# Fitting a helical minibinder to a weevil transposase domain protein

The surface covered by the binder consists of a long helix and a neighboring stretch of helix and loop, with nonpolar side chains set among lysines and arginines. It belongs to the Mos1 transposase HTH domain-containing protein of Rhynchophorus ferrugineus. All structures and effects on binding described here come from computation, and none from experiment.

Target sequence: MDKIDKKEFRVLIKYCFLKRKNTFEAKTWLDAEFPDTATGKSTIKDWYAKFRYGEMSTEDTQKRLLTTKIFLKIHKMILNDRKLKLKEIADTLKISTERVHHIIHEYLGMRKWVPREPTFDQK

Starting binder, with 64 residues in three helices: SRVERVKRIYRRKLRELRRLMKRGDPRDYRRIEELIFEMMDLIEYLVAQGHKELYDELMEVVEQ

At the outset, the binder's second and third helices lie against the long target helix, from R64 to L79, and the second also reaches target Y107 and R111. Each round makes one or more changes to the reference, the best design up to that point.

## The second helix and the binder's periphery

Round 1 makes the changes E33M, E38Q and E60K in the starting design. Binder E33 forms a salt bridge with target R64, while binder E38 and E60 have no lasting contact with the target. The combination is predicted to improve binding and becomes the reference.

Binder M33 packs against target R64 and L65, Q38 hydrogen-bonds to the backbone of target P115 and lies against R116, and K60 stays clear. The binder shifts, giving up some contacts with the long helix while its first helix reaches the target loop at E117, T119 and F120. This broader footing may explain the gain, though no single change can be credited.

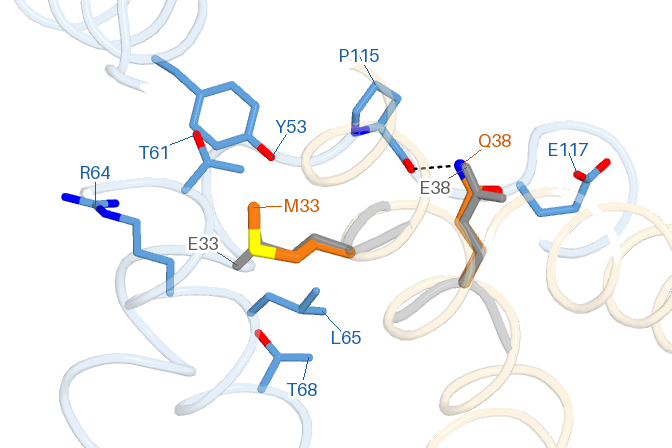
E33M and E38Q near target R64, L65 and P115, with the old binder laid onto the new pose, old side chains in gray, new ones in orange and target residues in blue. The close-ups each come from a single predicted structure, whose polar contacts are dashed; some don't hold up in repeat predictions, and the text doesn't count them.

Round 2 tests Y45F, removing the hydroxyl from a binder tyrosine that rests on target F120. The change is predicted to be tolerated but brings no gain, so the reference stands. Binder F45 has no steady contact, and the hydrogen bond from binder R5 to the target T119 backbone disappears. Neither interaction seems to contribute much.

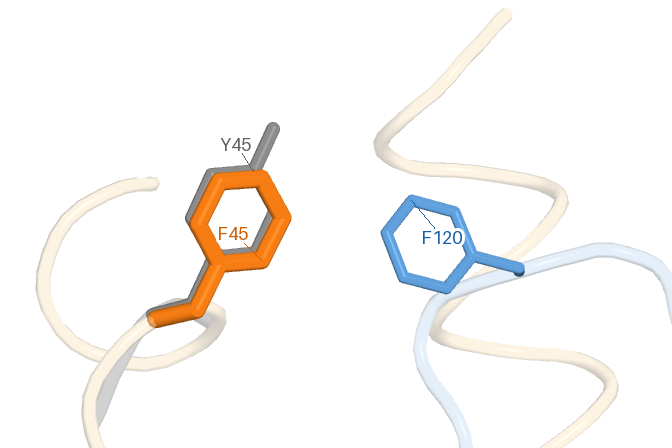
Y45F beside target F120.

In round 3, K52S shortens a third-helix lysine that only grazes target N80. The prediction is essentially unchanged, and the lysine stays. The serine makes no lasting contact, while binder M33 picks up target M110. Position 52 probably lies too far toward the rim to matter.

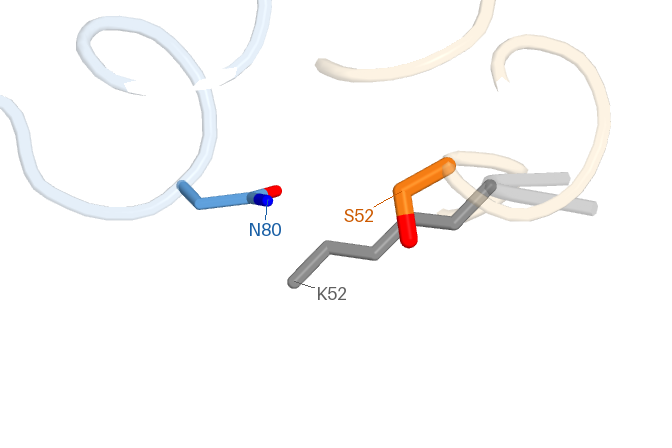
K52S near target N80.

Round 4 introduces M40T where the binder's methionine lies among target F71, L72, H75 and Y107. The variant comes out behind in the prediction and is set aside. Of those partners, threonine retains only H75, and the binder moves, losing its first-helix contacts with the target loop. A short, branched side chain apparently cannot fill this largely nonpolar hollow.

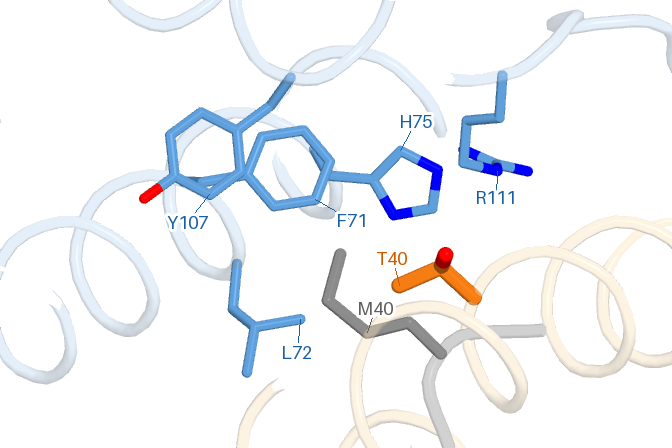
M40T among target F71, L72, H75, Y107 and R111.

Round 5 combines Y29E, R30D and Q38E. Binder Y29 lies against target T61, Q62 and L65, binder R30 against target Y53, and binder Q38 against target R116 while hydrogen-bonding to the P115 backbone. The set is strongly disfavored by the calculation and is dropped. No reliable pose emerges, so there are no new contacts to interpret. Placing so much negative charge where side chains had packed may be costly, but the three effects cannot be separated.

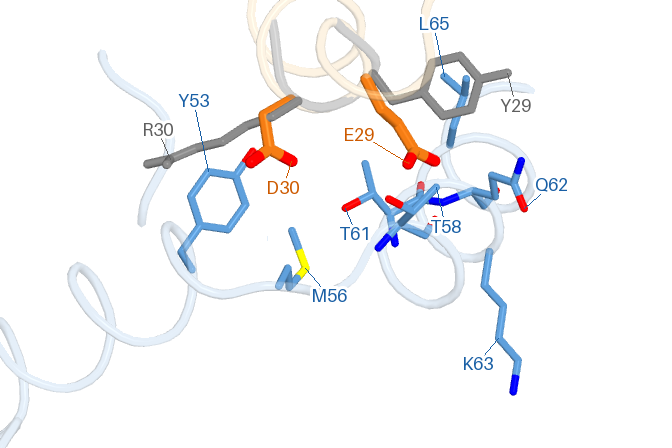
Y29E and R30D near target Y53, T61, Q62 and L65, with the variant laid onto the earlier design's pose.

## The target loop and the middle of the interface

Round 6 makes the single change R2Y, at a binder arginine that brushes target F120 and K123. It is predicted to be advantageous and is carried forward. The tyrosine hydrogen-bonds to the backbone of target D121, which plausibly secures the start of the first helix against the loop. Removing a positive charge near target K123 may help too.

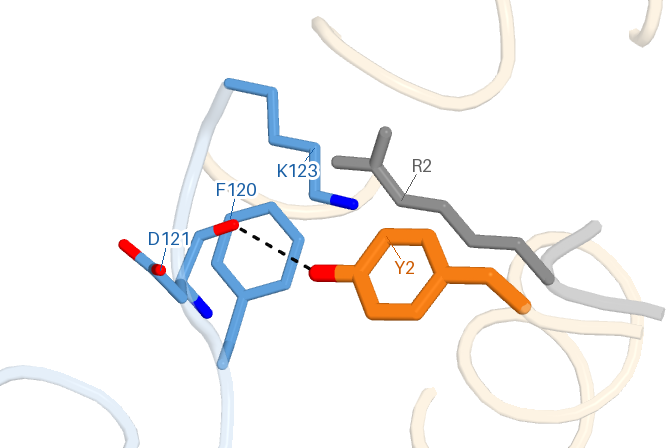
R2Y beside target F120, D121 and K123.

Round 7 brings together Y29E, F37I and Q38D. In the reference, binder Y29 contacts target T61, Q62 and L65, and binder F37 sits among target T68, Y107, M110, R111 and V114. Binder Q38 bonds to the target P115 backbone and lies along R116 and E117. The variant comes out about level in the prediction, leaving the reference in place.

Binder I37 keeps the ring's partners except target M110, while binder E29 touches target L65 and binder D38 touches target R116. The hydrogen bonds to the target P115 and D121 backbones are lost, perhaps offset by a new salt bridge from binder R12 to target E117. Since acids at positions 29 and 38 can be accommodated here, R30D becomes a suspect for round 5, although it is never tested alone.

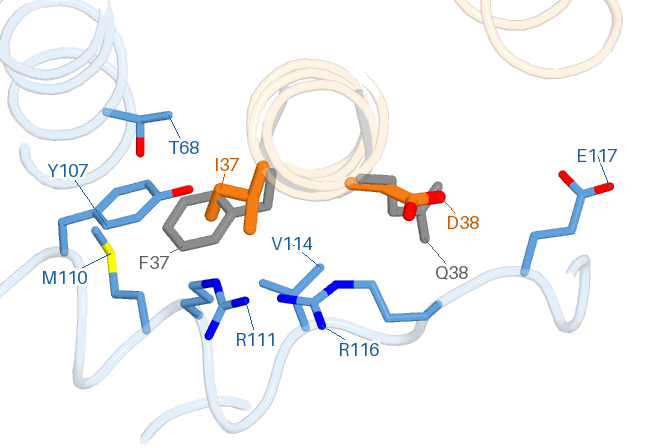
F37I and Q38D near target Y107, M110, R111, V114 and R116.

Round 8 pairs E34Q with V62M. Binder E34 hydrogen-bonds to target Y53 and packs against it, V114 and P115, while binder V62 touches target K69 and L72. The calculation favors this pair, which gives the new reference. Binder Q34 retains only target V114. Binder M62 lies along target K69 with a backbone hydrogen bond to it, and binder M33 gains target T68 and Y107. Better seating on the long helix may be responsible, but either change could be the cause.

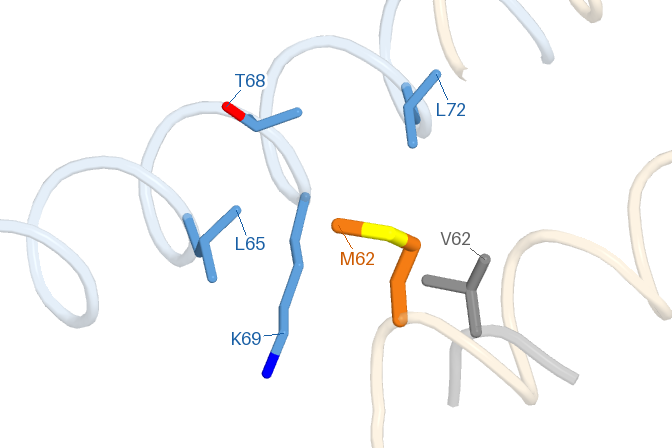
V62M near target L65, T68, K69 and L72.

Round 9 neutralizes a charge with E44Q. Binder E44 forms a salt bridge with target R111, hydrogen-bonds to H75 and packs against H75 and L79. The change is predicted to impair binding severely and is rejected. Glutamine makes only glancing contact with target L79, R82 and Q122, and binder Y2 and M40 each lose an interaction as well. Because the two side chains are nearly the same size, the likely requirement is the carboxylate, which can pair with arginine and accept a hydrogen bond from histidine.

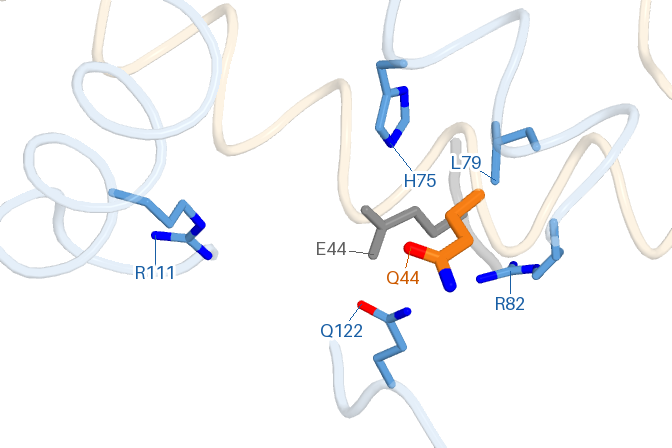
E44Q near target H75, L79, R82, R111 and Q122.

In round 10, F37S replaces the binder ring that rests on target Y107, M110, R111 and V114. The variant falls far behind in the prediction and is discarded. Serine scarcely reaches target M110, the pose shifts, and binder Y2, V6 and I9 lose contacts with the target loop. Set beside the isoleucine of round 7, this suggests that the site needs nonpolar bulk, though not necessarily a ring.

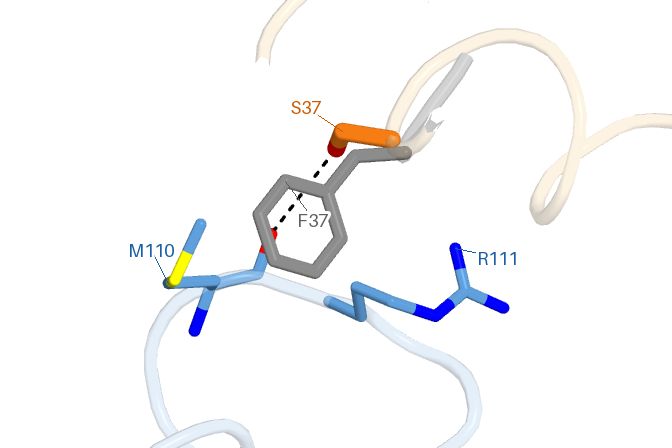
F37S near target M110 and R111, with the old binder laid onto the new pose.

## Along the target's long helix

Round 11 tests R30K with I36S. Binder R30 has no steady partner in the current reference, and binder I36 packs against target L72. The pair is predicted to be highly damaging and is not kept. Binder K30 makes hydrogen bonds involving target Y53, G54 and M56, but binder S36 only skims target T68, and binder M33 loses target T68 and Y107. The missing nonpolar packing at position 36 is a plausible cause, though it is not isolated. Extra hydrogen bonds at the edge evidently do not guarantee a better prediction.

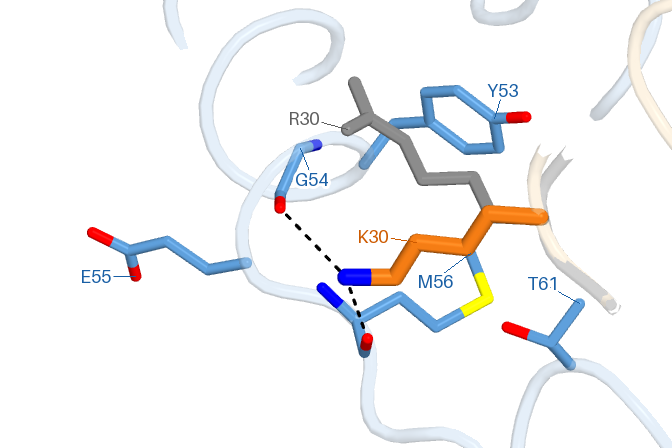
R30K near target Y53, G54, M56 and T61, with the old binder laid onto the new pose.

Round 12 combines P26Q, D56G, L58Q and M59F. Binder P26 lightly touches target M56, S57, T58 and T61, and binder D56 forms a salt bridge with target K76. Binder L58 and M59 both rest on target L72, with M59 also reaching K73. The set is disfavored by the calculation, so the reference holds.

Binder Q26 packs on target T58, but G56 cannot form the salt bridge, Q58 puts a polar group against target L72, and F59 retains only target K73. Binder Y55 also loses its packing on target L72 and its hydrogen bond to H75. A loosened third helix is a reasonable explanation, with the share of each change unknown.

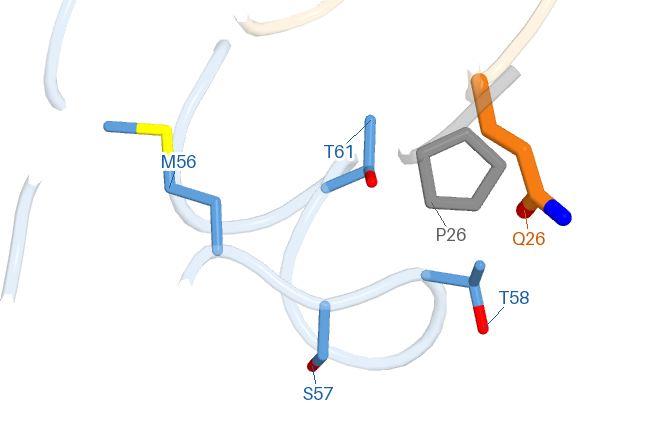
P26Q near target M56, S57, T58 and T61.

Round 13 makes the changes Y29L, I43G, M59L and E63D. Binder Y29 covers target T61, R64 and L65, and binder M59 covers target L72 and K73. Binder I43 and E63 only graze target L79 and K69, respectively. This variant comes out ahead in the prediction and takes over as the reference.

Both leucines keep their predecessors' partners, G43 has no steady contact, and binder D63 forms a salt bridge with target K69. Binder M62 loses its backbone hydrogen bond, but it and I36 now reach target T68. The new charge pair and added packing could account for the gain, which belongs to the four changes together.

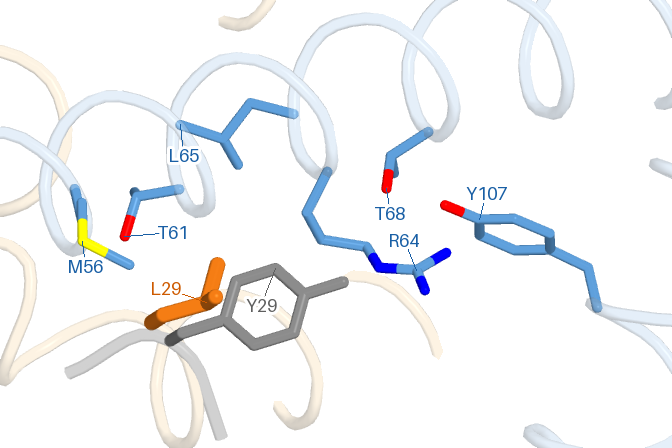
Y29L near target T61, R64, L65 and T68.

## The second helix and its flanks

Round 14 tries F37M, again at the binder ring lying on target Y107, M110, R111 and V114. It is predicted to impair binding, and phenylalanine is retained. Methionine touches the same target residues and only the contact between binder D41 and target F120 is lost, so the contacts explain little. A flexible chain may fill the site less firmly than a ring or the branched isoleucine.

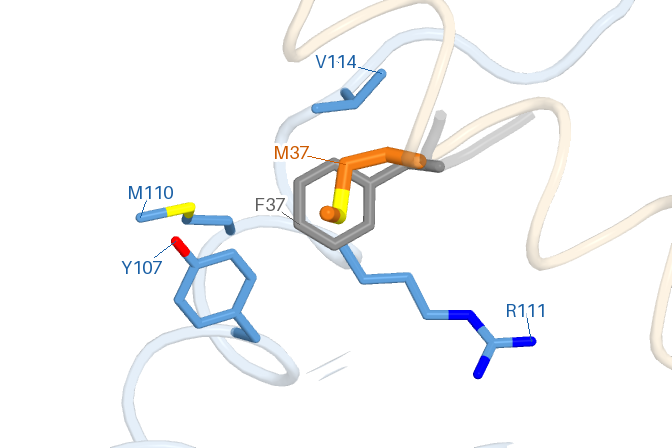
F37M among target Y107, M110, R111 and V114.

Round 15 combines K13N, L29T and M33H. Binder K13 forms a salt bridge with target E117, binder L29 packs on target T61, R64 and L65, and binder M33 on target R64 and T68. The calculation strongly disfavors the set, and it is dropped. Binder N13 has no lasting contact, and binder I9 also leaves target E117. Binder T29 and H33 gain hydrogen bonds to target T61 and T68, respectively, but T29 gives up target R64 and L65. The new bonds seem not to repay the lost charge pair and packing, though the changes cannot be judged individually.

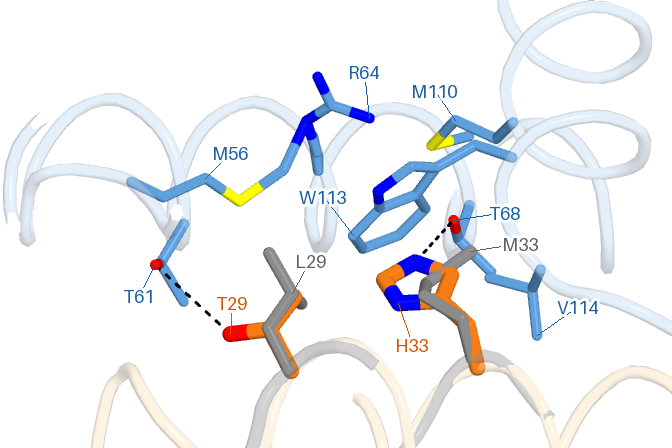
M33H and L29T near target M56, T61, R64, T68 and W113, with the old binder laid onto the new pose.

Round 16 tests L42W, enlarging a binder leucine that packs against target F120. The change is predicted to be very damaging, and the reference remains. Tryptophan makes no steady contact with the target. Binder I9 and K13 lose their packing on target E117, while binder L29 and R30 pick up target W113. The large ring probably does not fit the leucine's space and disturbs the arrangement against the loop.

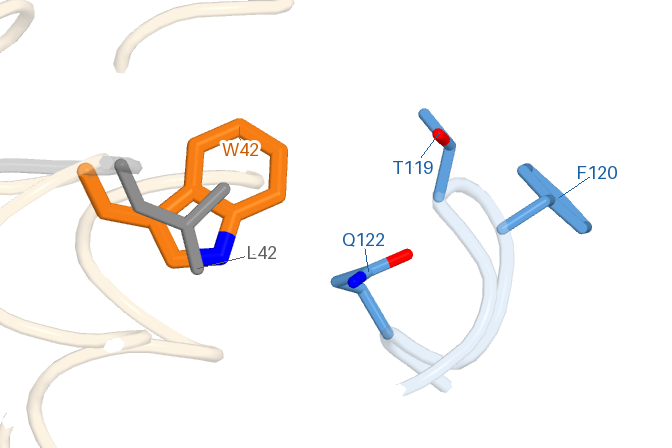
L42W near target T119, F120 and Q122.

## What the target asks of a binder

The best design overall is that of round 13, which also carries the changes from rounds 1, 6 and 8. It comes out far ahead of the starting binder in the prediction, and its interface is modelled with confidence.

Final binder sequence: SYVERVKRIYRRKLRELRRLMKRGDPRDLRRIMQLIFQMMDLGEYLVAQGHKELYDELLKVMDQ

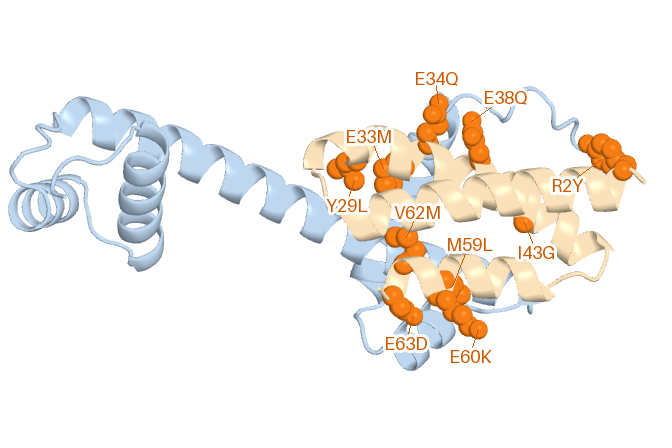
The whole final complex, with the target in pale blue, the binder in pale orange and side chains that differ from the start as orange spheres.

The predictions favor an interface carried by the binder's second helix. Single changes support phenylalanine at position 37 against target Y107, M110, R111 and V114, a long nonpolar side chain at 40 against target F71, L72 and H75, and glutamate at 44 for target H75 and R111. At the target loop, they support leucine at binder position 42 beside target F120 and tyrosine at position 2 for the target D121 backbone.

On the weaker evidence of combined changes, the predictions also favor nonpolar residues at binder positions 29, 33, 36, 58, 59 and 62 along the long helix. Complementary charges border this strip, with binder K13 facing target E117, binder D56 facing target K76 and binder D63 facing target K69. Binder positions 45 and 52 appear indifferent to the substitutions tried.

The calculation argues against small polar residues at binder positions 37 and 40, methionine at 37, a neutral amide at 44 and tryptophan at 42. More tentatively, it argues against aspartate at 30 and against trading nonpolar packing on the long helix for hydrogen bonds at the edge.